# Point mutations in a minibinder against an Enterobacterales phage protein

A phenylalanine on a β-strand, surrounded by small nonpolar side chains, threonines and acidic residues, marked the site studied on this phage protein from Enterobacterales.

Target sequence: MKKITLLLMLLASTQADATVNQWTRTWVQGVTEYRIQGKDGAELLLTCSPDDNAFVQYSAPDGKTLTSGNDDGRSVQAQVDSGDTFLINDTFSDAGGSNFEAFWDAARKSHRIHITATGLPSATFTFSNAAKILPEFDKSGCLTRM

Starting sequence of the 80-residue minibinder: MTKAEVLAIIEAKFNAALRVIRETRDREFANSPEAQRAYVASLEELARAGGVDPKSEAFKRLKHKFKRELMILKLEFRKQ

Predicted structure:
């Protein structure tokens, strides 16, 4: 009896792996969160609210993170498919805001993003649902250059 | 008082608030845009009183850093 219950709990834990390689969108207390997770434990988080510039957090496979708005010269760069590479951790400046918007437009049409970040291991995210989850930038709730 | 001294006081106040929020795990503040707007507005008034334009790059940088650190704390509080 207890052995069967324990086995079912172990099978339920495999459902968490089914959410990797898929964009998700959630709304949490005035903030829209767009996430993509990789099988290696990496994550790219984009958050948007009417009260602040878009926030970016890259979580590397080793658990280290780097966020937008850092003032230490470290960068998060995203290559979309086999195309352009965008600096995405500056959503504040005119140039950085333009880069983030261009990244968004490319990413929503893409199937692959490769992240490189200063001092952190890189990661590649693959997915098939970006256009379904990432709306046009005007409808994303994201702000830049505030 | 110089504008640089005013900015240093404002930065110290932002950092002290973040420290209190972290130490008390103030989830209510971290998840309340209204409370955050009110607090930021009070520091904008302090800046104006000290001759610092809240629209200046120097003040906006401190404000953005504060909001960034709040988002980090909000995410950390959800992991616990």
């Amino acid at each position: 009896m207890k052995k069967i219950t324990l086995l079912l709990m172990l099978l339920a834990s495999t459902q968490a792996d089914a959410t990797v390689n898929q964009w998700t969108r959630t709304w949490v207390q005035g903030v829209t969160e767009y996430r993509i997770q990789g099988k290696d434990g990496a994550e790219l988080l984009l958050t948007c609210s009417p009260d602040d510039n878009a926030f970016v957090q890259y979580s590397a496979p080793d658990g280290k993170t780097l966020t937008s708005g850092n003032d230490d010269g470290r960068s998060v760069q995203a290559q979309v498919d086999s195309g352009d590479t965008f600096l995405i951790n500056d959503t504040f400046s005119d140039a950085g805001g333009s880069n983030f918007e261009a990244f968004w437009d490319a990413a929503r049409k893409s199937h692959r993003i490769h992240i490189t970040a200063t001092g952190l291991p890189s990661a590649t995210f693959t997915f098939s649902n970006a256009a379904k989850i990432l709306p046009e930038f005007d409808k994303s709730g994201c702000l830049t250059r505030m | 008082m110089t504008k640089a001294e005013v900015l240093a006081i404002i930065e110290a106040k932002f950092n002290a608030a973040l420290r209190v929020i972290r130490e008390t795990r103030d989830r209510e503040f971290a998840n309340s845009p209204e409370a955050q707007r009110a607090y930021v507005a009070s520091l904008e008034e302090l800046a104006r009183a000290g001759g610092v334009d809240p629209k200046s790059e120097a003040f906006k940088r401190l404000k953005h850093k504060f909001k960034r650190e709040l988002m980090i704390l909000k995410l950390e509080f959800r992991k616990q």

All structures and changes in binding were computational predictions, and none was checked by experiment.

In the starting model, binder helix 4 lay across that phenylalanine, target Phe55, and reached from target Phe92 at one end to target Glu33 at the other. Each mutant was made from the working design, the best so far, and compared with it.

## H64N

Binder His64, on helix 4, rested against target Phe92. Its replacement by asparagine was predicted to be strongly deleterious, and histidine stayed. No reliable bound arrangement emerged for the mutant, so the contacts could not show why asparagine fared so poorly.

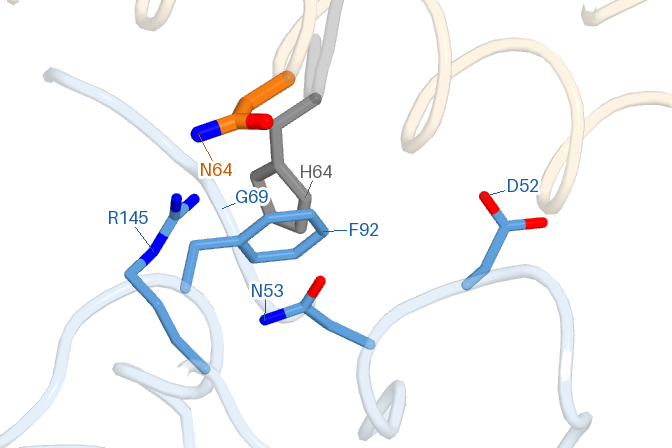
H64N near target Asp52, Asn53 and Phe92, with the old side chain in gray, the new one in orange and target residues in blue. These views use one predicted model apiece and draw its polar contacts as dashes; the text goes by what most predictions agree on, which may be fewer bonds.

## A30P

Binder Ala30, on helix 2, had no lasting contact with the target. Proline was predicted to be neutral and was not adopted. It also stayed clear of the target, while binder Glu57 lost its contact with target Phe92. Proline often disturbs helices, but this position appeared to tolerate it.

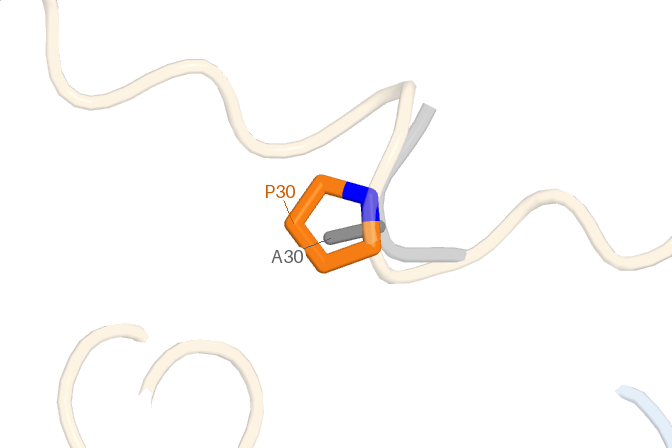
A30P, with no target residue near enough to be drawn.

## K74T

Binder Lys74, on helix 4, only grazed target Val28, Gln29 and Val31. The change to threonine was predicted to be beneficial, and this mutant became the working design. Thr74 made no persistent target contact, but binder Lys60 now met target Met146 and binder Arg61 met target Phe92. Removing a long, charged side chain from the rim may have let the helix settle more favorably.

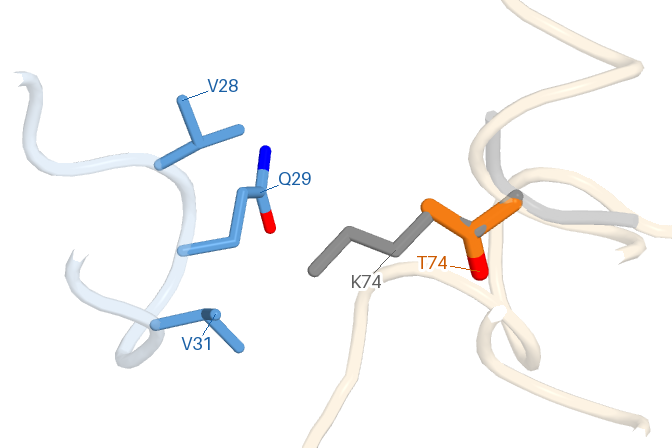
K74T beside target Val28, Gln29 and Val31.

## M71F

Binder Met71, on helix 4, lay against target Val31 and Phe55. Phenylalanine here was predicted to be strongly deleterious and was discarded. The ring touched target Val31, Thr47 and Phe55, yet packing was lost between binder Arg37 and target Asp51 and between binder Lys60 and target Met146. A rigid ring may have propped up the helix where flexible methionine could mold itself to the surface.

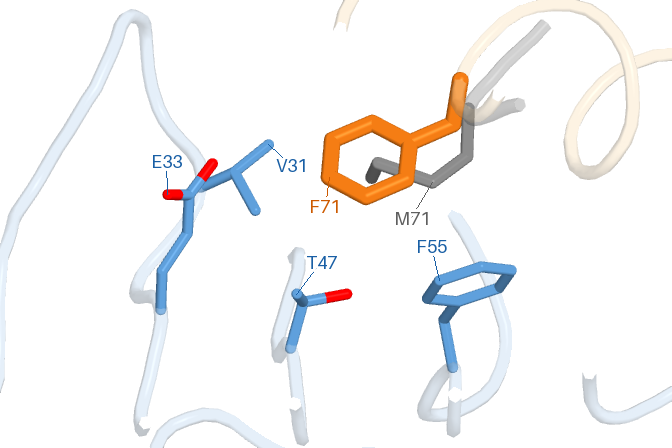
M71F among target Val31, Glu33, Thr47 and Phe55.

## K67E

Binder Lys67, on helix 4, leaned on Asp52 in a target loop. Reversing its charge with glutamate was predicted to be highly deleterious, leaving the working design unchanged. The mutant could not be placed on the target with confidence. Repulsion between the new carboxylate and target Asp51 and Asp52 was a plausible cause.

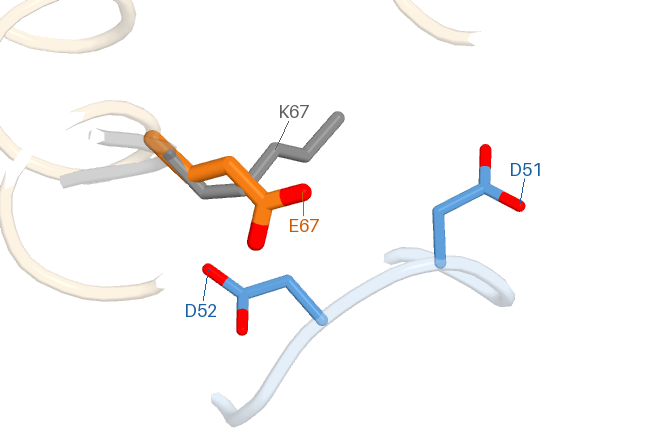
K67E next to target Asp51 and Asp52.

## I72V

Binder Ile72, on helix 4, contacted target Phe55 and Thr67. Shortening it to valine was predicted to be strongly deleterious, so isoleucine was kept. Val72 still reached Phe55 but not Thr67, and binder Arg68 lost its hydrogen bond to the backbone of target Ser68. The missing methyl group probably had both filled space and steadied the neighboring polar contacts.

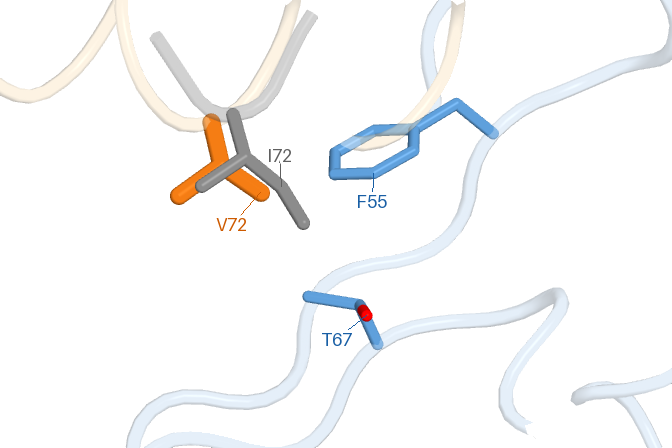
I72V with target Phe55 and Thr67.

## K60R

Binder Lys60, on helix 4, sat against target Phe92 and Met146. Arginine was predicted to be beneficial and joined K74T in the working design. Arg60 touched the same residues, so the contacts alone did not explain the gain. Its flat guanidinium group, which preserved the positive charge, may have suited these aromatic and sulfur-containing side chains better than lysine's amine.

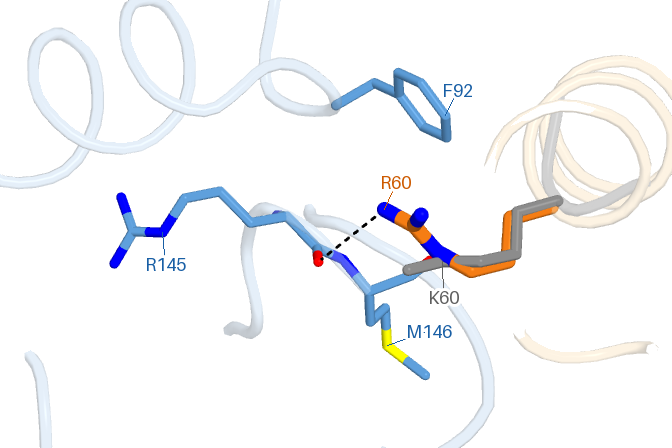
K60R alongside target Phe92, Arg145 and Met146.

## I72E

Glutamate was placed at binder position 72, where isoleucine adjoined target Phe55 and Thr67. The predicted effect was strongly deleterious, and the mutation was dropped. The binder shifted, leaving Glu72 only brushing target Thr65. Binder Arg60 and Lys63 found new contacts on the target loop from Asp51 to Asn53, but binder Asn31 left target Gln29 and binder Arg37 lost its salt bridge to target Asp51. The cost of burying a charge against Phe55 likely drove the rearrangement.

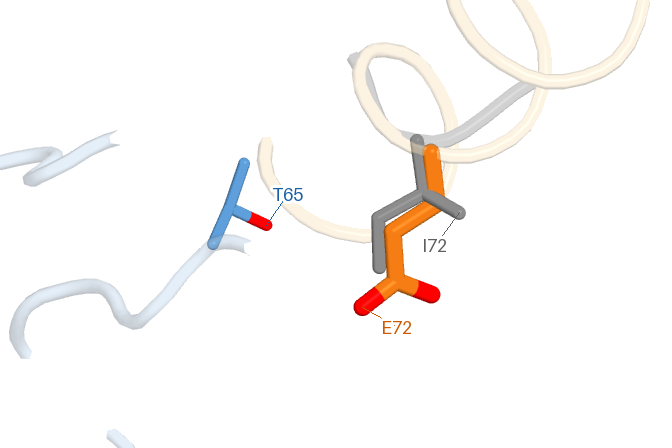
I72E near target Thr65, with the old binder superimposed on the new pose.

## R68Y

Binder Arg68, on helix 4, lay along target Phe55, Gly69 and Asn70 and hydrogen-bonded to target Thr67 and the backbone of Ser68 and Gly69. Tyrosine was predicted to be deleterious and was not retained. Tyr68 kept only the packing and backbone hydrogen bond with Gly69. A lone hydroxyl apparently could not replace the spread of hydrogen-bond donors that arginine offered this loop.

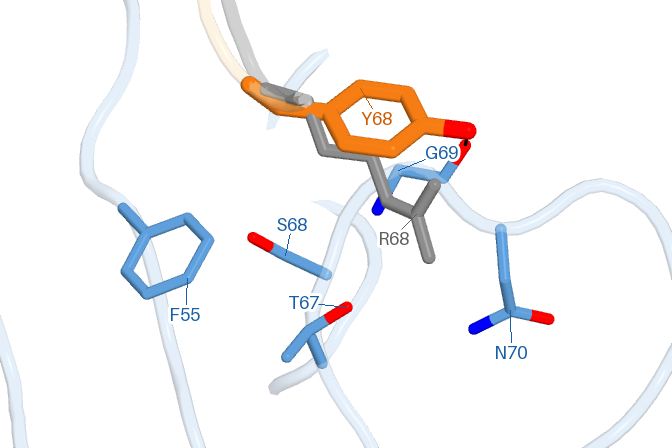
R68Y with target Phe55 and the stretch from Thr67 to Asn70.

## R78W

Binder Arg78, near the end of helix 4, formed a salt bridge with target Glu33 while lying close to the like charge of target Arg35. With tryptophan, the change was predicted to be severely deleterious, and arginine remained. The mutant had no dependable binding pose. The salt bridge probably outweighed any repulsion from Arg35, although the bulk of the indole could also have contributed.

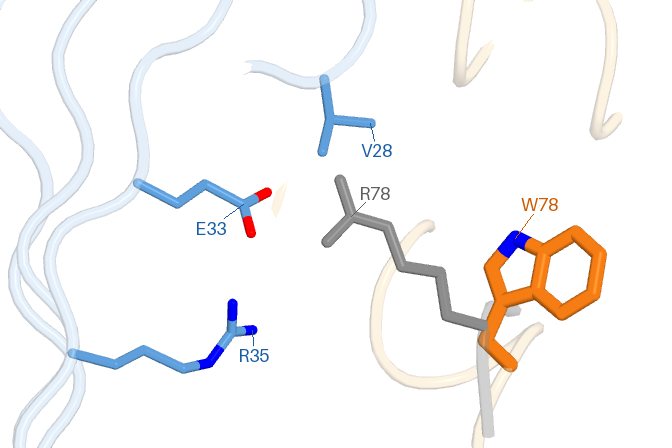
R78W near target Val28, Glu33 and Arg35, with the mutant superimposed on the earlier design's pose.

## N31L

Binder Asn31, on helix 2, touched target Gln29. Leucine, similar in size but nonpolar, was predicted to be deleterious and was set aside. Leu31 made only marginal contact with Gln29, suggesting that a polar amide was a better partner for this loop glutamine.

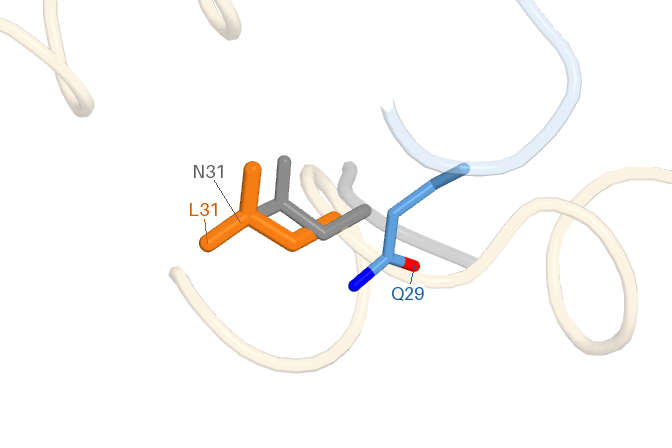
N31L beside target Gln29.

## K67Y

Tyrosine was substituted for binder Lys67, which abutted target Asp52. This mutation was predicted to be beneficial and was carried forward with K74T and K60R. Tyr67 covered both target Asp51 and Asp52, and binder His64 traded packing against target Asn53 for Asp52. A broad, uncharged ring seemed to fit this acidic loop well enough that a positive charge was unnecessary.

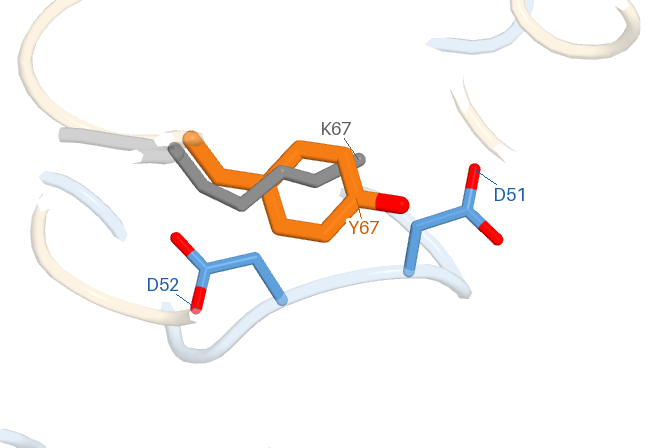
K67Y next to target Asp51 and Asp52.

## E57K

Binder Glu57, on helix 4, bordered target Phe92. The switch to lysine was predicted to be neutral, and the working design kept glutamate. Lys57 also touched Phe92, while binder Arg60 gained packing against target Met146 and a hydrogen bond to the backbone of target Arg145. The Phe92 contact perhaps relied on the side chain's methylene groups more than on its charge.

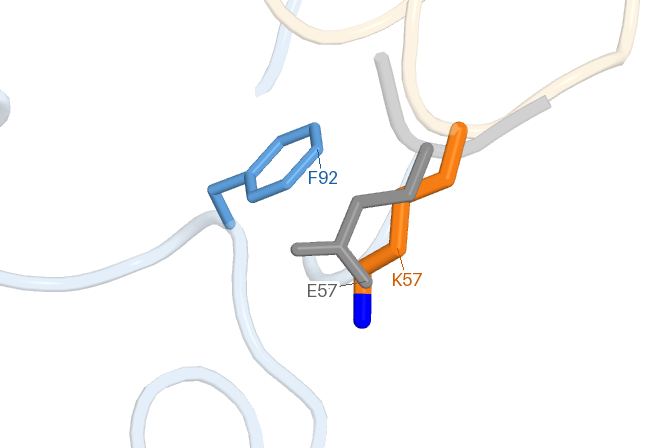
E57K beside target Phe92.

## I72H

Binder Ile72, seated on target Phe55 and Thr67, was exchanged for histidine. A strongly deleterious effect was predicted, and the mutant was not taken further. His72 hydrogen-bonded to target Gln57 instead. Binder His64 and Arg68 picked up contacts, but binder Arg61, Arg68 and Leu75 parted from target Phe92, Gly69 and Leu45, respectively. The new polar interactions apparently did not compensate for the disturbed nonpolar packing.

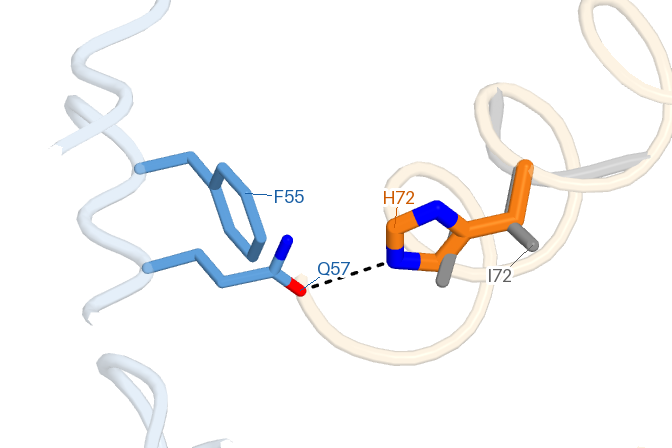
I72H near target Phe55 and Gln57, with the old binder superimposed on the new pose.

## H64S

Binder His64 by now hydrogen-bonded to target Asp52 and rested against both Asp52 and Phe92. Serine was predicted to be neutral and was not adopted. Ser64 preserved the hydrogen bond and the Phe92 contact. Elsewhere, binder Arg60 reached target Met146, and binder Arg68 lost its hydrogen bond to target Thr67. The imidazole thus seemed dispensable here. The contrast with asparagine, which had been tried in the starting design, remained unexplained.

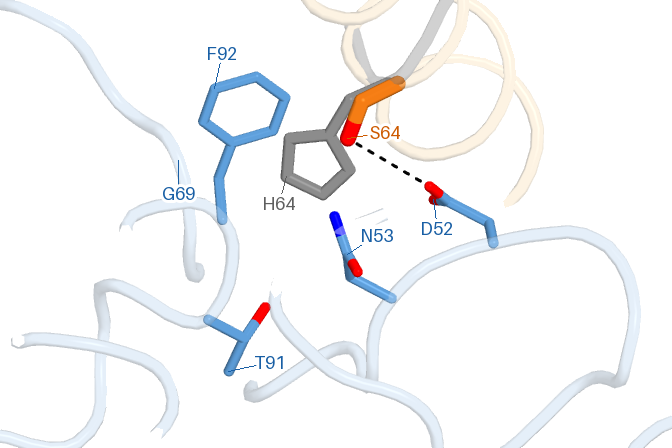
H64S among target Asp52, Asn53, Thr91 and Phe92.

## M71E

Binder Met71 nestled among target Val31, Thr47 and Phe55. Introducing glutamate was predicted to be strongly deleterious, so methionine stayed. No trustworthy complex was obtained. A carboxylate on this largely nonpolar patch would probably have had to shed its water without finding a charged partner.

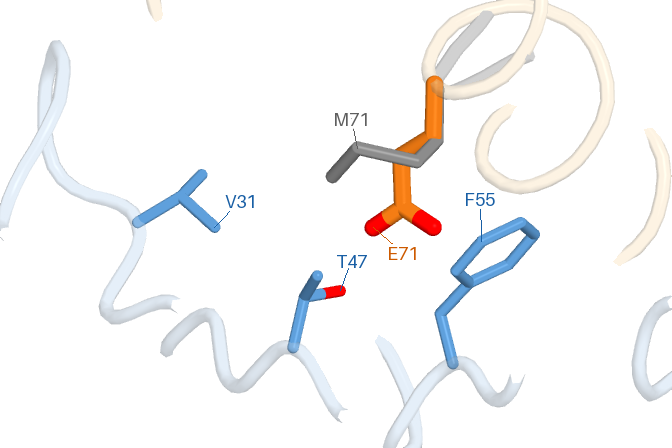
M71E near target Val31, Thr47 and Phe55, with the mutant superimposed on the earlier design's pose.

## K60R+K67Y+K74T

The best design overall carried K60R+K67Y+K74T. Together these mutations were predicted to be strongly beneficial relative to the start, and the interface was modelled with confidence.

Final sequence: MTKAEVLAIIEAKFNAALRVIRETRDREFANSPEAQRAYVASLEELARAGGVDPKSEAFRRLKHKFYRELMILTLEFRKQ

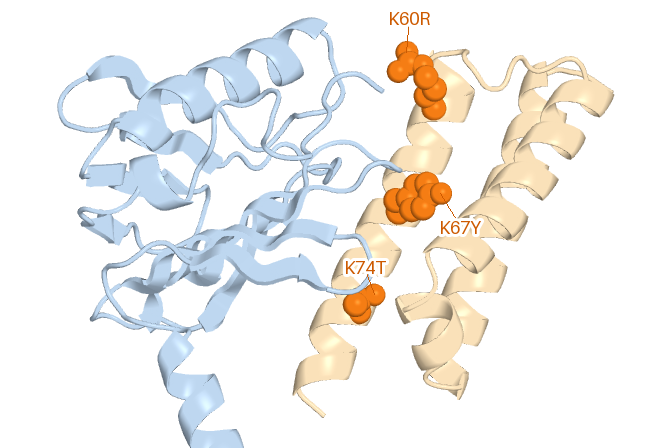
The whole final complex, with the target in pale blue, the binder in pale orange and the side chains of K60R+K67Y+K74T as orange spheres.

The predictions favored a helix that presented closely fitting nonpolar side chains around target Phe55. Binder Met71 also covered target Val31 and Thr47, and binder Ile72 reached target Thr67, while binder Leu75, which was never varied, met target Leu45. A rigid ring or an acid at position 71 was strongly disfavored, as was a shorter, acidic or polar aromatic side chain at 72.

Around this core, the predictions favored binder Arg68 for hydrogen bonds to target Thr67 and Ser68, binder Arg78 for its salt bridge to target Glu33, and binder Asn31 beside target Gln29. The aromatic or nonpolar replacements tried at these positions all weakened predicted binding. Facing target Asp51 and Asp52, binder position 67 did best with tyrosine, and glutamate was the residue to avoid.

Near target Phe92, arginine was preferred to lysine at binder position 60, whereas position 57 accepted either charge and position 64 accepted histidine or serine, though asparagine fared badly. At the rim, the predictions favored a short threonine over lysine at binder position 74, even without a lasting target contact of its own.